Side-chain edits in a nanobody designed against an HNH endonuclease

The site on this HNH endonuclease poses a mixed chemical problem. Aliphatic side chains lie among acidic and basic ones, so a binder has to cover nonpolar surface without stranding charges away from water. The binder here is a nanobody of 113 residues, numbered sequentially along its chain rather than by an antibody scheme. All structures and outcomes are computed, not measured, with each effect coming from a comparison of predicted interfaces.

Target sequence: MGVKKPKPYNNGTMTSAGFWGMIRSALRQKSRWWKPVAEAKKLARRVYKGKNKRQKWEYQCNHCKKWFPDKNIQVDHIVEAGSLKCKEDLPDFVERLFCEVDGFQVLCKPCHKVKTDVYKKSLKK

Starting binder: DVQLQASGGGSVQAGGSLRLSCVASQNVDSFAAMGWYRQVPGSQRERVALITLIGTIYAGSVEGRFTISRDNAKNSIYLQMNNLKPEDSAVYYCRAYHKKSYWGQGTQVTVSS

Computed backbone of the complex, before any changes:
Amino acid sequence: MGVKKPKPYNNGTMTSAGFWGMIRSALRQKSRWWKPVAEAKKLARRVYKGKNKRQKWEYQCNHCKKWFPDKNIQVDHIVEAGSLKCKEDLPDFVERLFCEVDGFQVLCKPCHKVKTDVYKKSLKK
Amino acid sequence: DVQLQASGGGSVQAGGSLRLSCVASQNVDSFAAMGWYRQVPGSQRERVALITLIGTIYAGSVEGRFTISRDNAKNSIYLQMNNLKPEDSAVYYCRAYHKKSYWGQGTQVTVSS
Repeated sequence: MGVKKPKPYNNGTMTSAGFWGMIRSALRQKSRWWKPVAEAKKLARRVYKGKNKRQKWEYQCNHCKKWFPDKNIQVDHIVEAGSLKCKEDLPDFVERLFCEVDGFQVLCKPCHKVKTDVYKKSLKK
Repeated sequence: DVQLQASGGGSVQAGGSLRLSCVASQNVDSFAAMGWYRQVPGSQRERVALITLIGTIYAGSVEGRFTISRDNAKNSIYLQMNNLKPEDSAVYYCRAYHKKSYWGQGTQVTVSS
């Protein structure tokens, strides 16, 4: 028999990991509407003057400096929001997740993957 | 806590150069990001140059004129500012991200016409 994890939440049915995971997910979903995210994206754009008449804007990747349509870029936290595992993590998690415009960068999908891979390697050390 | 000390500000004629320095109390390559911001009185601080995990970011207004660099042996970063313009006049602040954000004291840069 394995060791059972404590279930201090929801009348004895939810672990701490379950509870804080739920809170983390709710905050991350709401952060999609955080105005500085949209502002960071606006700062990276210029009028598109290419062949696709339906495309109005193109966006510069802050890392590779090439220009992309909206669907090929992401707004990225320069410093990852990180974990939310307990009540004490909450203030710093909120500040990192809901950072101001200068805490974001716009990355194309390939550059975003490079950042994700570098970040994952840094966690193993 | 991380302590940051910025220096190297001063007055210069337009077209001149200055080099800002920021010394950290710990190894600068352990930070998630580190760099320079500037503020004109009455305005919010703006990002000038930042070393991140995957490279550097420059404000469009300084690209090609400013260069950020790192010297791990001296626990320092630098901002080489060339071809300075009057609109570059501001208080410049060093900032580091190590779990949370830390700021140095400002150093004044004044560029006259």

In the starting model, binder L50, T52 and I57 in CDR2 gather around target I78, while binder A32 and Y97 rest on target V79. Binder I54 lies against target H63, L107, V114 and K115. Binder Y37, R47 and R95 meet target D102, and binder E63 pairs with target K65. Every edit is to the binder, and each candidate is compared with the current lead, initially this design.

The first candidate is A33F + I57P. A33 in CDR1 only grazes target I78, while I57 packs against target I78 and Q105. Taken together, the edits appear to strongly disfavor predicted binding, and no reliable pose emerges. The phenyl ring may be too bulky, or proline may distort CDR2, but the two effects cannot be separated.

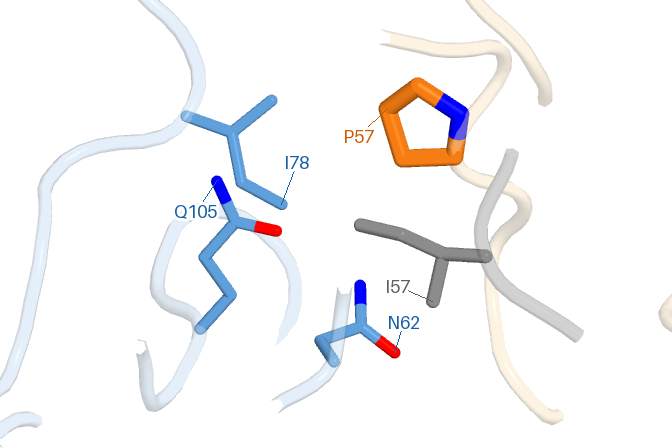
I57P is shown near target N62, I78 and Q105, with the old side chain in gray, the new one in orange and target residues in blue. Here and below, any dashes link polar atoms that lie close in one sampled model; the text follows the consensus of the predictions, so the two can differ.

Y97M replaces a CDR3 tyrosine that rests on target V79. Predicted affinity improves, and this candidate becomes the current lead. M97 reaches both target I78 and V79, and binder I54 gains contact with target V118. A flexible, nonpolar chain probably fits these two branched residues better than a rigid ring does.

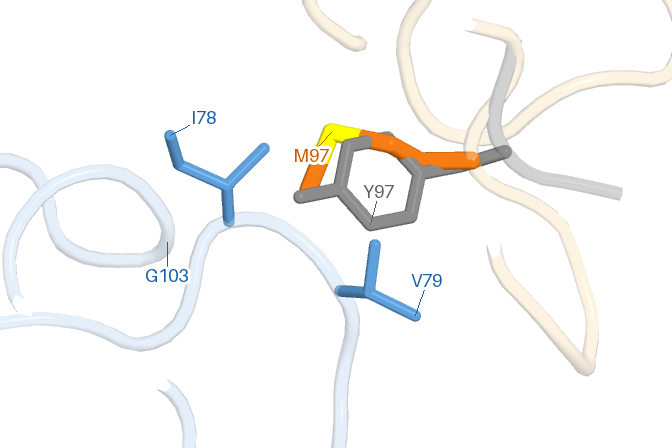
Y97M is shown with target I78, V79 and G103.

T52P + T56D + I57V alters CDR2, where T52 lightly brushes target I78 and Q105, T56 grazes target N62, and I57 now packs on target Q105. The resulting binder is expected to grip less firmly than the current lead. P52 packs on I78, while D56 forms backbone hydrogen bonds with target N62 and K65 and a salt bridge with K65. However, V57 merely skims N62, and binder Y37, R47 and I54 lose contacts with target D102, F104 and V118, respectively. The new polar links apparently fail to repay these losses.

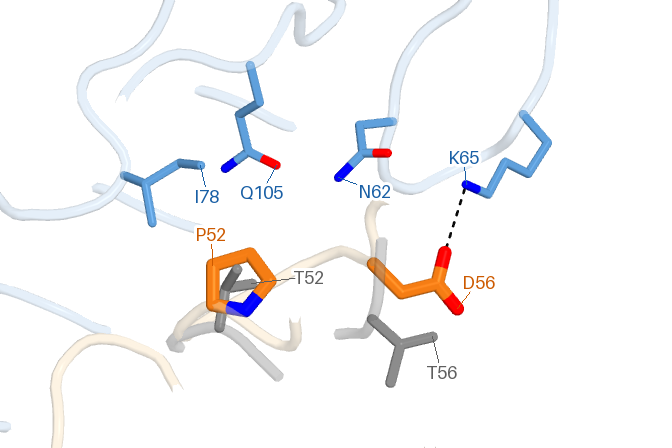
T56D and T52P are shown with target N62, K65, I78 and Q105.

L50F + M97I changes two residues that pack on target I78, with M97 also covering target V79. In this variant, modelled recognition of the target is far poorer, with no dependable pose. Either the larger ring at 50 or the branching near the backbone at 97 could spoil the fit around I78.

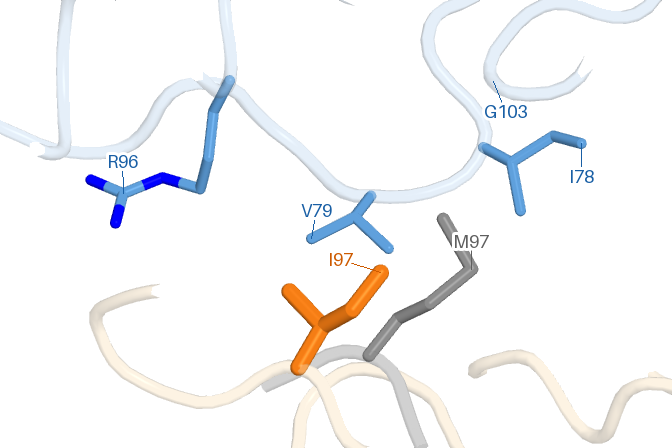
M97I is shown with target I78, V79, R96 and G103.

I54P replaces a CDR2 residue that packs against target H63, L107, V114, K115 and V118 and makes a backbone hydrogen bond to H63. The edit is predicted to be about neutral for binding and is not kept. P54 loses that bond and V118 but retains the other packing and adds target C111. Binder T52 and L53 gain hydrogen bonds to target Q105, while some contacts with target D102 and R96 lapse. The compact nonpolar ring seems to fill the same recess, with gains and losses balancing.

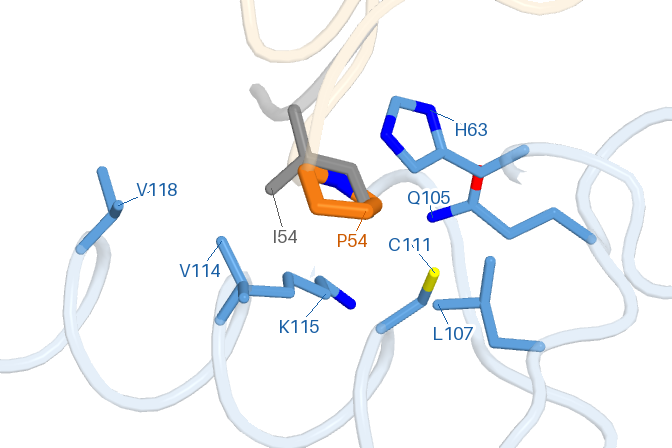
I54P is shown with target H63, Q105, L107, C111, V114, K115 and V118.

A33D puts a carboxylate in place of the methyl group that grazes target I78. Taken on its own, it appears highly unfavorable for predicted binding, and the model finds no convincing pose. A likely reason is that aspartate would have to shed water beside a hydrocarbon surface without a compensating partner.

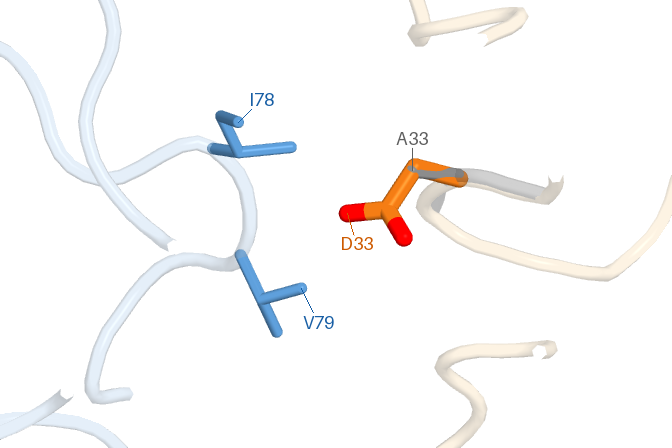
A33D is shown with target I78 and V79, with the variant laid onto the earlier design's pose.

I54S + I57N + K100N replaces I54 in the recess beside target H63, I57 on target Q105, and CDR3 residue K100, which lies against target D92. Computed affinity falls far below that of the current lead, and no pose is trustworthy. Removing two nonpolar side chains and a positive charge near an acid could each contribute.

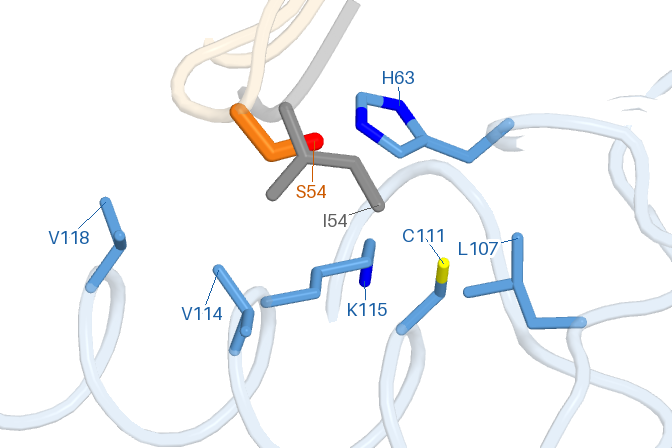
I54S is shown with target H63, L107, C111, V114, K115 and V118.

I54R + G55N changes the same recessed isoleucine and the adjoining glycine, which has only fleeting contact with target H63. This binder is predicted to hold the target far less firmly, and it has no settled pose. Arginine would bring positive charge into a largely nonpolar site near target K115, and losing glycine may strain the loop.

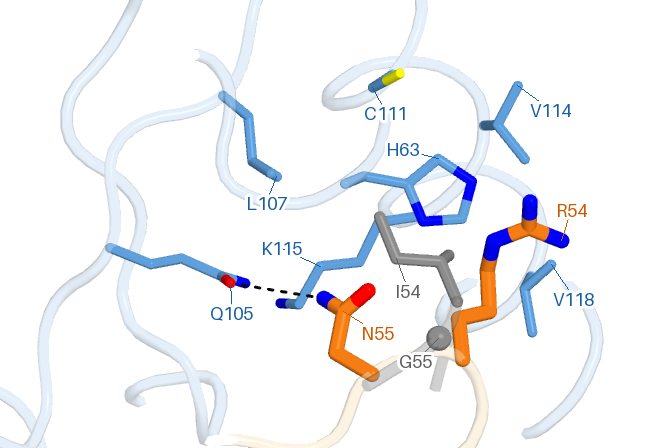
I54R and G55N are shown with surrounding target residues, including H63, L107, V114 and K115.

I54L + M97Y swaps the recessed isoleucine for its isomer and restores tyrosine where M97 covers target I78 and V79. Modelled recognition is much poorer, and the pose shifts. L54 keeps target H63, L107 and K115 but loses V114 and V118, while Y97 meets target V79 and R96 and misses I78. Binder A32 also leaves V79. The reversal at 97 probably explains part of the decline, and the lost valine contacts suggest that shape matters at 54.

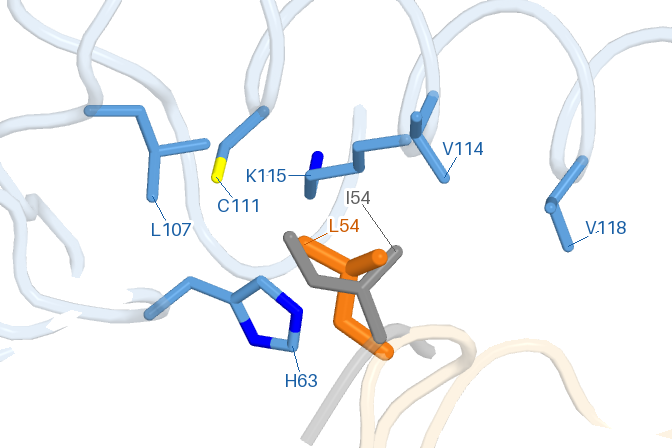
I54L is shown with target H63, L107, C111, V114, K115 and V118.

H98G + K100R edits CDR3, where H98 is in marginal contact with target V79 and R96, and K100 lies against target D92. The pair is predicted to benefit binding and is carried into the current lead. G98 remains marginal, whereas R100 keeps the packing and adds a salt bridge to D92. Arginine's broad guanidinium group suits a carboxylate and is a plausible cause, although glycine may also help the loop settle.

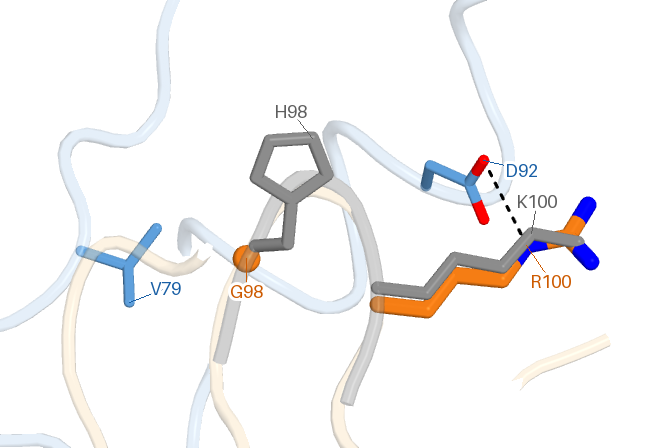
K100R and H98G are shown with target V79 and D92.

A33D + T52P changes two residues at the fringe of target I78, with T52 also brushing target Q105. Together, they appear to weaken predicted binding greatly. The binder adopts a different pose, in which P52 packs on I78 and D33 just reaches target V79. The earlier result for A33D alone makes aspartate the likelier cause.

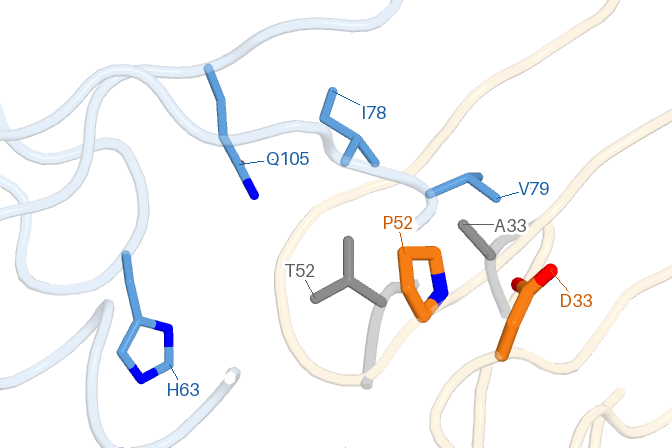
T52P and A33D are shown with target H63, I78, V79 and Q105.

A33D + T56I replaces the alanine beside target I78 and the threonine that skims target N62. Predicted affinity is sharply diminished, and no credible pose is found. The aspartate could account for this, leaving the effect of T56I unknown.

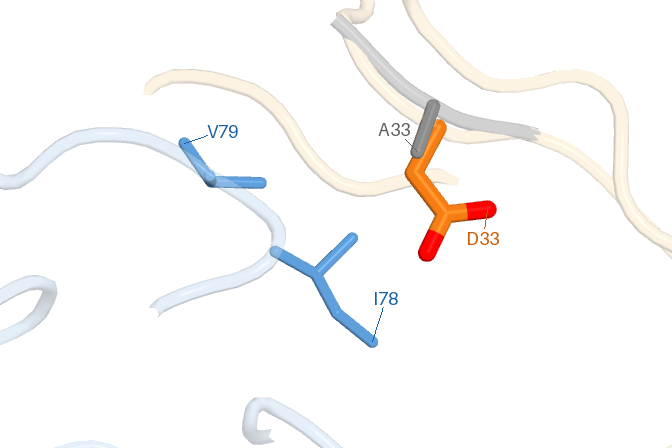
A33D is shown with target I78 and V79.

A32S + A33D + M34I changes a stretch of CDR1 in which A32 packs on target V79, A33 grazes target I78 and M34 makes no consistent contact. The expected grip is far weaker, again without a reliable pose. Serine and aspartate both add polarity beside nonpolar target residues, which probably makes this surface costlier to bury.

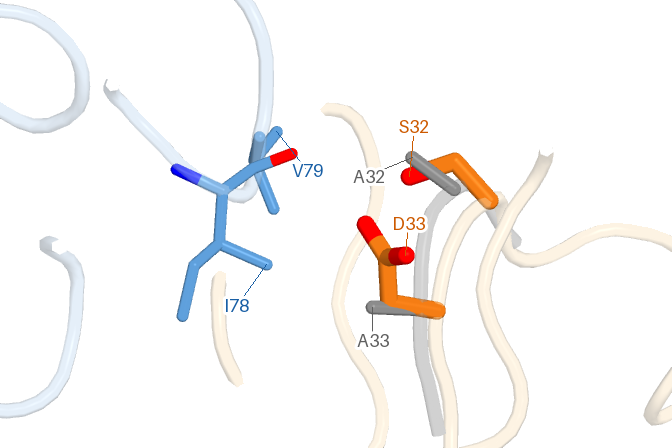
A33D and A32S are shown with target I78 and V79.

A33D is next applied alone to the current lead, which now carries G98 and R100 and still has A33 at the edge of target I78. Computed recognition is far poorer, and the pose is unresolved. The CDR3 edits evidently do not offset the cost of aspartate here.

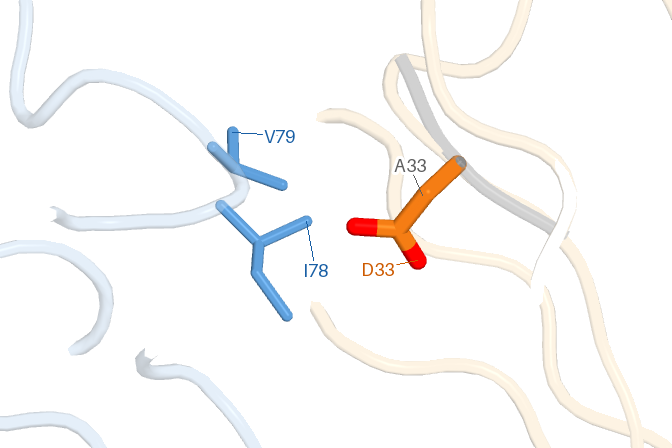
A33D is shown beside target I78 and V79, with the variant superposed on the earlier design's pose.

V28I + A33D combines an edit at V28 in CDR1, which has no regular target contact, with replacement of the alanine near target I78. The combination is predicted to be highly detrimental. I28 stays out of contact, and in a shifted pose D33 presses on target V79 while binder A32 leaves it. New contacts, including a salt bridge from binder R95 to target E95, apparently cannot make up for placing a charge against valine.

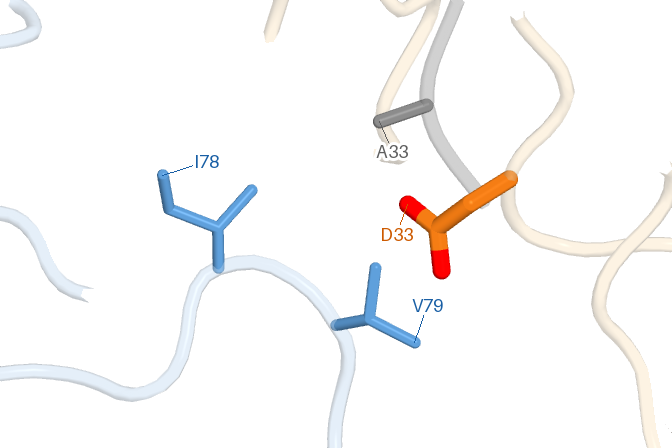
A33D is shown next to target I78 and V79.

R95Y replaces the CDR3 arginine that forms a salt bridge with target D102. By itself, the edit appears to strongly disfavor computed binding. Y95 packs on target V79 and the pose shifts, taking binder A32 off V79 and binder L50 off target I78. Binder R47 also loses its hydrogen bond to the target F104 backbone. Besides removing a charge pair, the ring probably intrudes on the existing nonpolar packing.

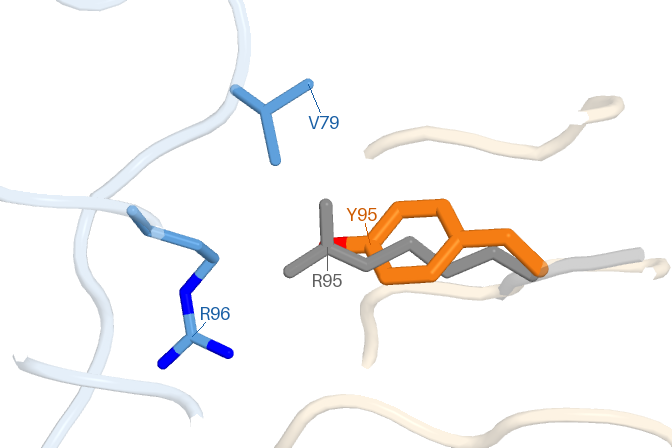
R95Y is shown with target V79 and R96, with the old binder laid onto the new pose.

L53M changes a CDR2 leucine that leans on target Y119. Predicted affinity is roughly retained, and the current lead stands. M53 packs on target V118 instead, seemingly trading one nonpolar contact for a comparable one on the same helix.

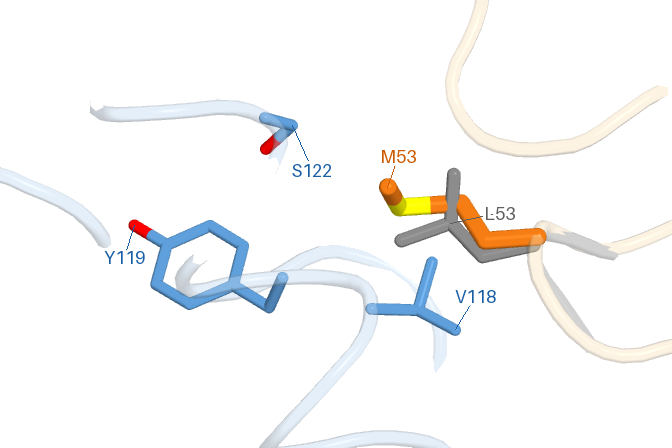
L53M is shown with target V118, Y119 and S122.

A32Q + Y58F + K99Y edits all three loops. A32 packs on target V79, Y58 grazes target K65, and K99 makes a backbone hydrogen bond with target R96. The binder is predicted to grip more firmly and becomes the current lead. Q32 keeps V79, extends to target E80 and Y119, and hydrogen-bonds to the E80 backbone. Y99 keeps the bond to R96, packs against target D92 and R96, and hydrogen-bonds to target D89. F58 has no lasting contact. Q32 and Y99 plausibly drive the gain by combining packing with hydrogen bonding, though neither is tested alone. The gain comes despite loss of the salt bridge between binder R95 and target D102, so that pairing alone may not explain the R95Y result.

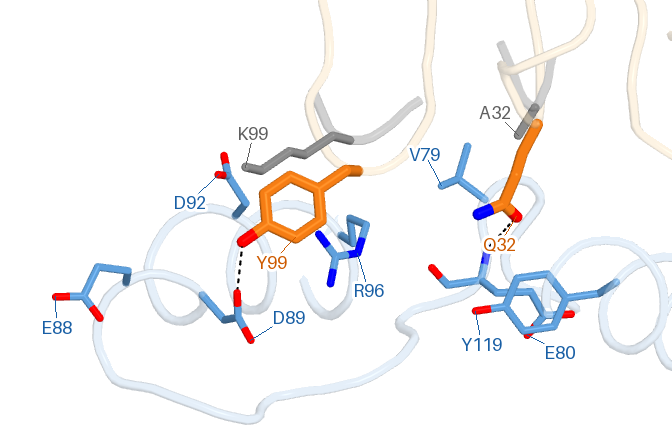
K99Y and A32Q are shown with target V79, E80, D89, D92, R96 and Y119.

The best design overall carries A32Q + Y58F + Y97M + H98G + K99Y + K100R. Its interface is modelled with confidence, and its predicted binding is far better than that of the starting design.

Final binder: DVQLQASGGGSVQAGGSLRLSCVASQNVDSFQAMGWYRQVPGSQRERVALITLIGTIFAGSVEGRFTISRDNAKNSIYLQMNNLKPEDSAVYYCRAMGYRSYWGQGTQVTVSS

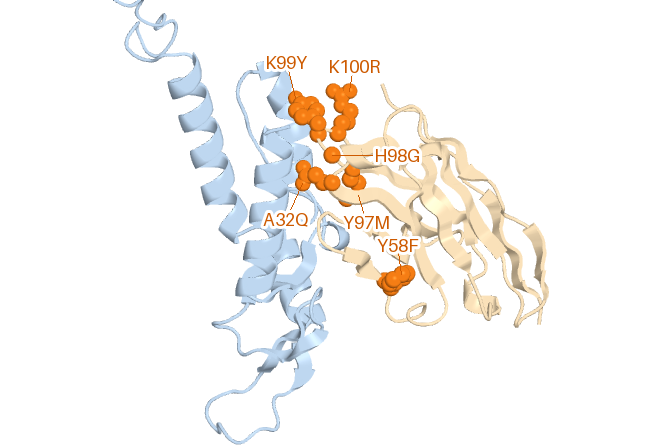
The whole final complex is shown with the target in pale blue, the binder in pale orange and side chains that differ from the start as orange spheres.

For this target, the predictions favor nonpolar coverage of I78 and V79, supplied by binder L50, T52, I57 and a flexible methionine at 97. The recess around target H63, V114 and K115 suits a compact nonpolar residue at binder 54, either isoleucine or proline, while leucine or methionine serves at binder 53 beside target V118 and Y119. Around this core, the favored design has glutamine at 32 and arginine at 47 bonding to the target backbone at E80 and D102, tyrosine at 99 reaching target D89 and R96, and arginine at 100 pairing with target D92, although none of these is tested in isolation.

The predictions argue most clearly against aspartate at binder 33, where alanine is best kept, and against tyrosine in place of binder R95. Serine, arginine or leucine at 54, phenylalanine at 33 or 50, isoleucine at 97, and proline, valine or asparagine at 57 are also suspect, but they appear only in combinations. Overall, the models favor added polar contacts when the nonpolar packing stays in place.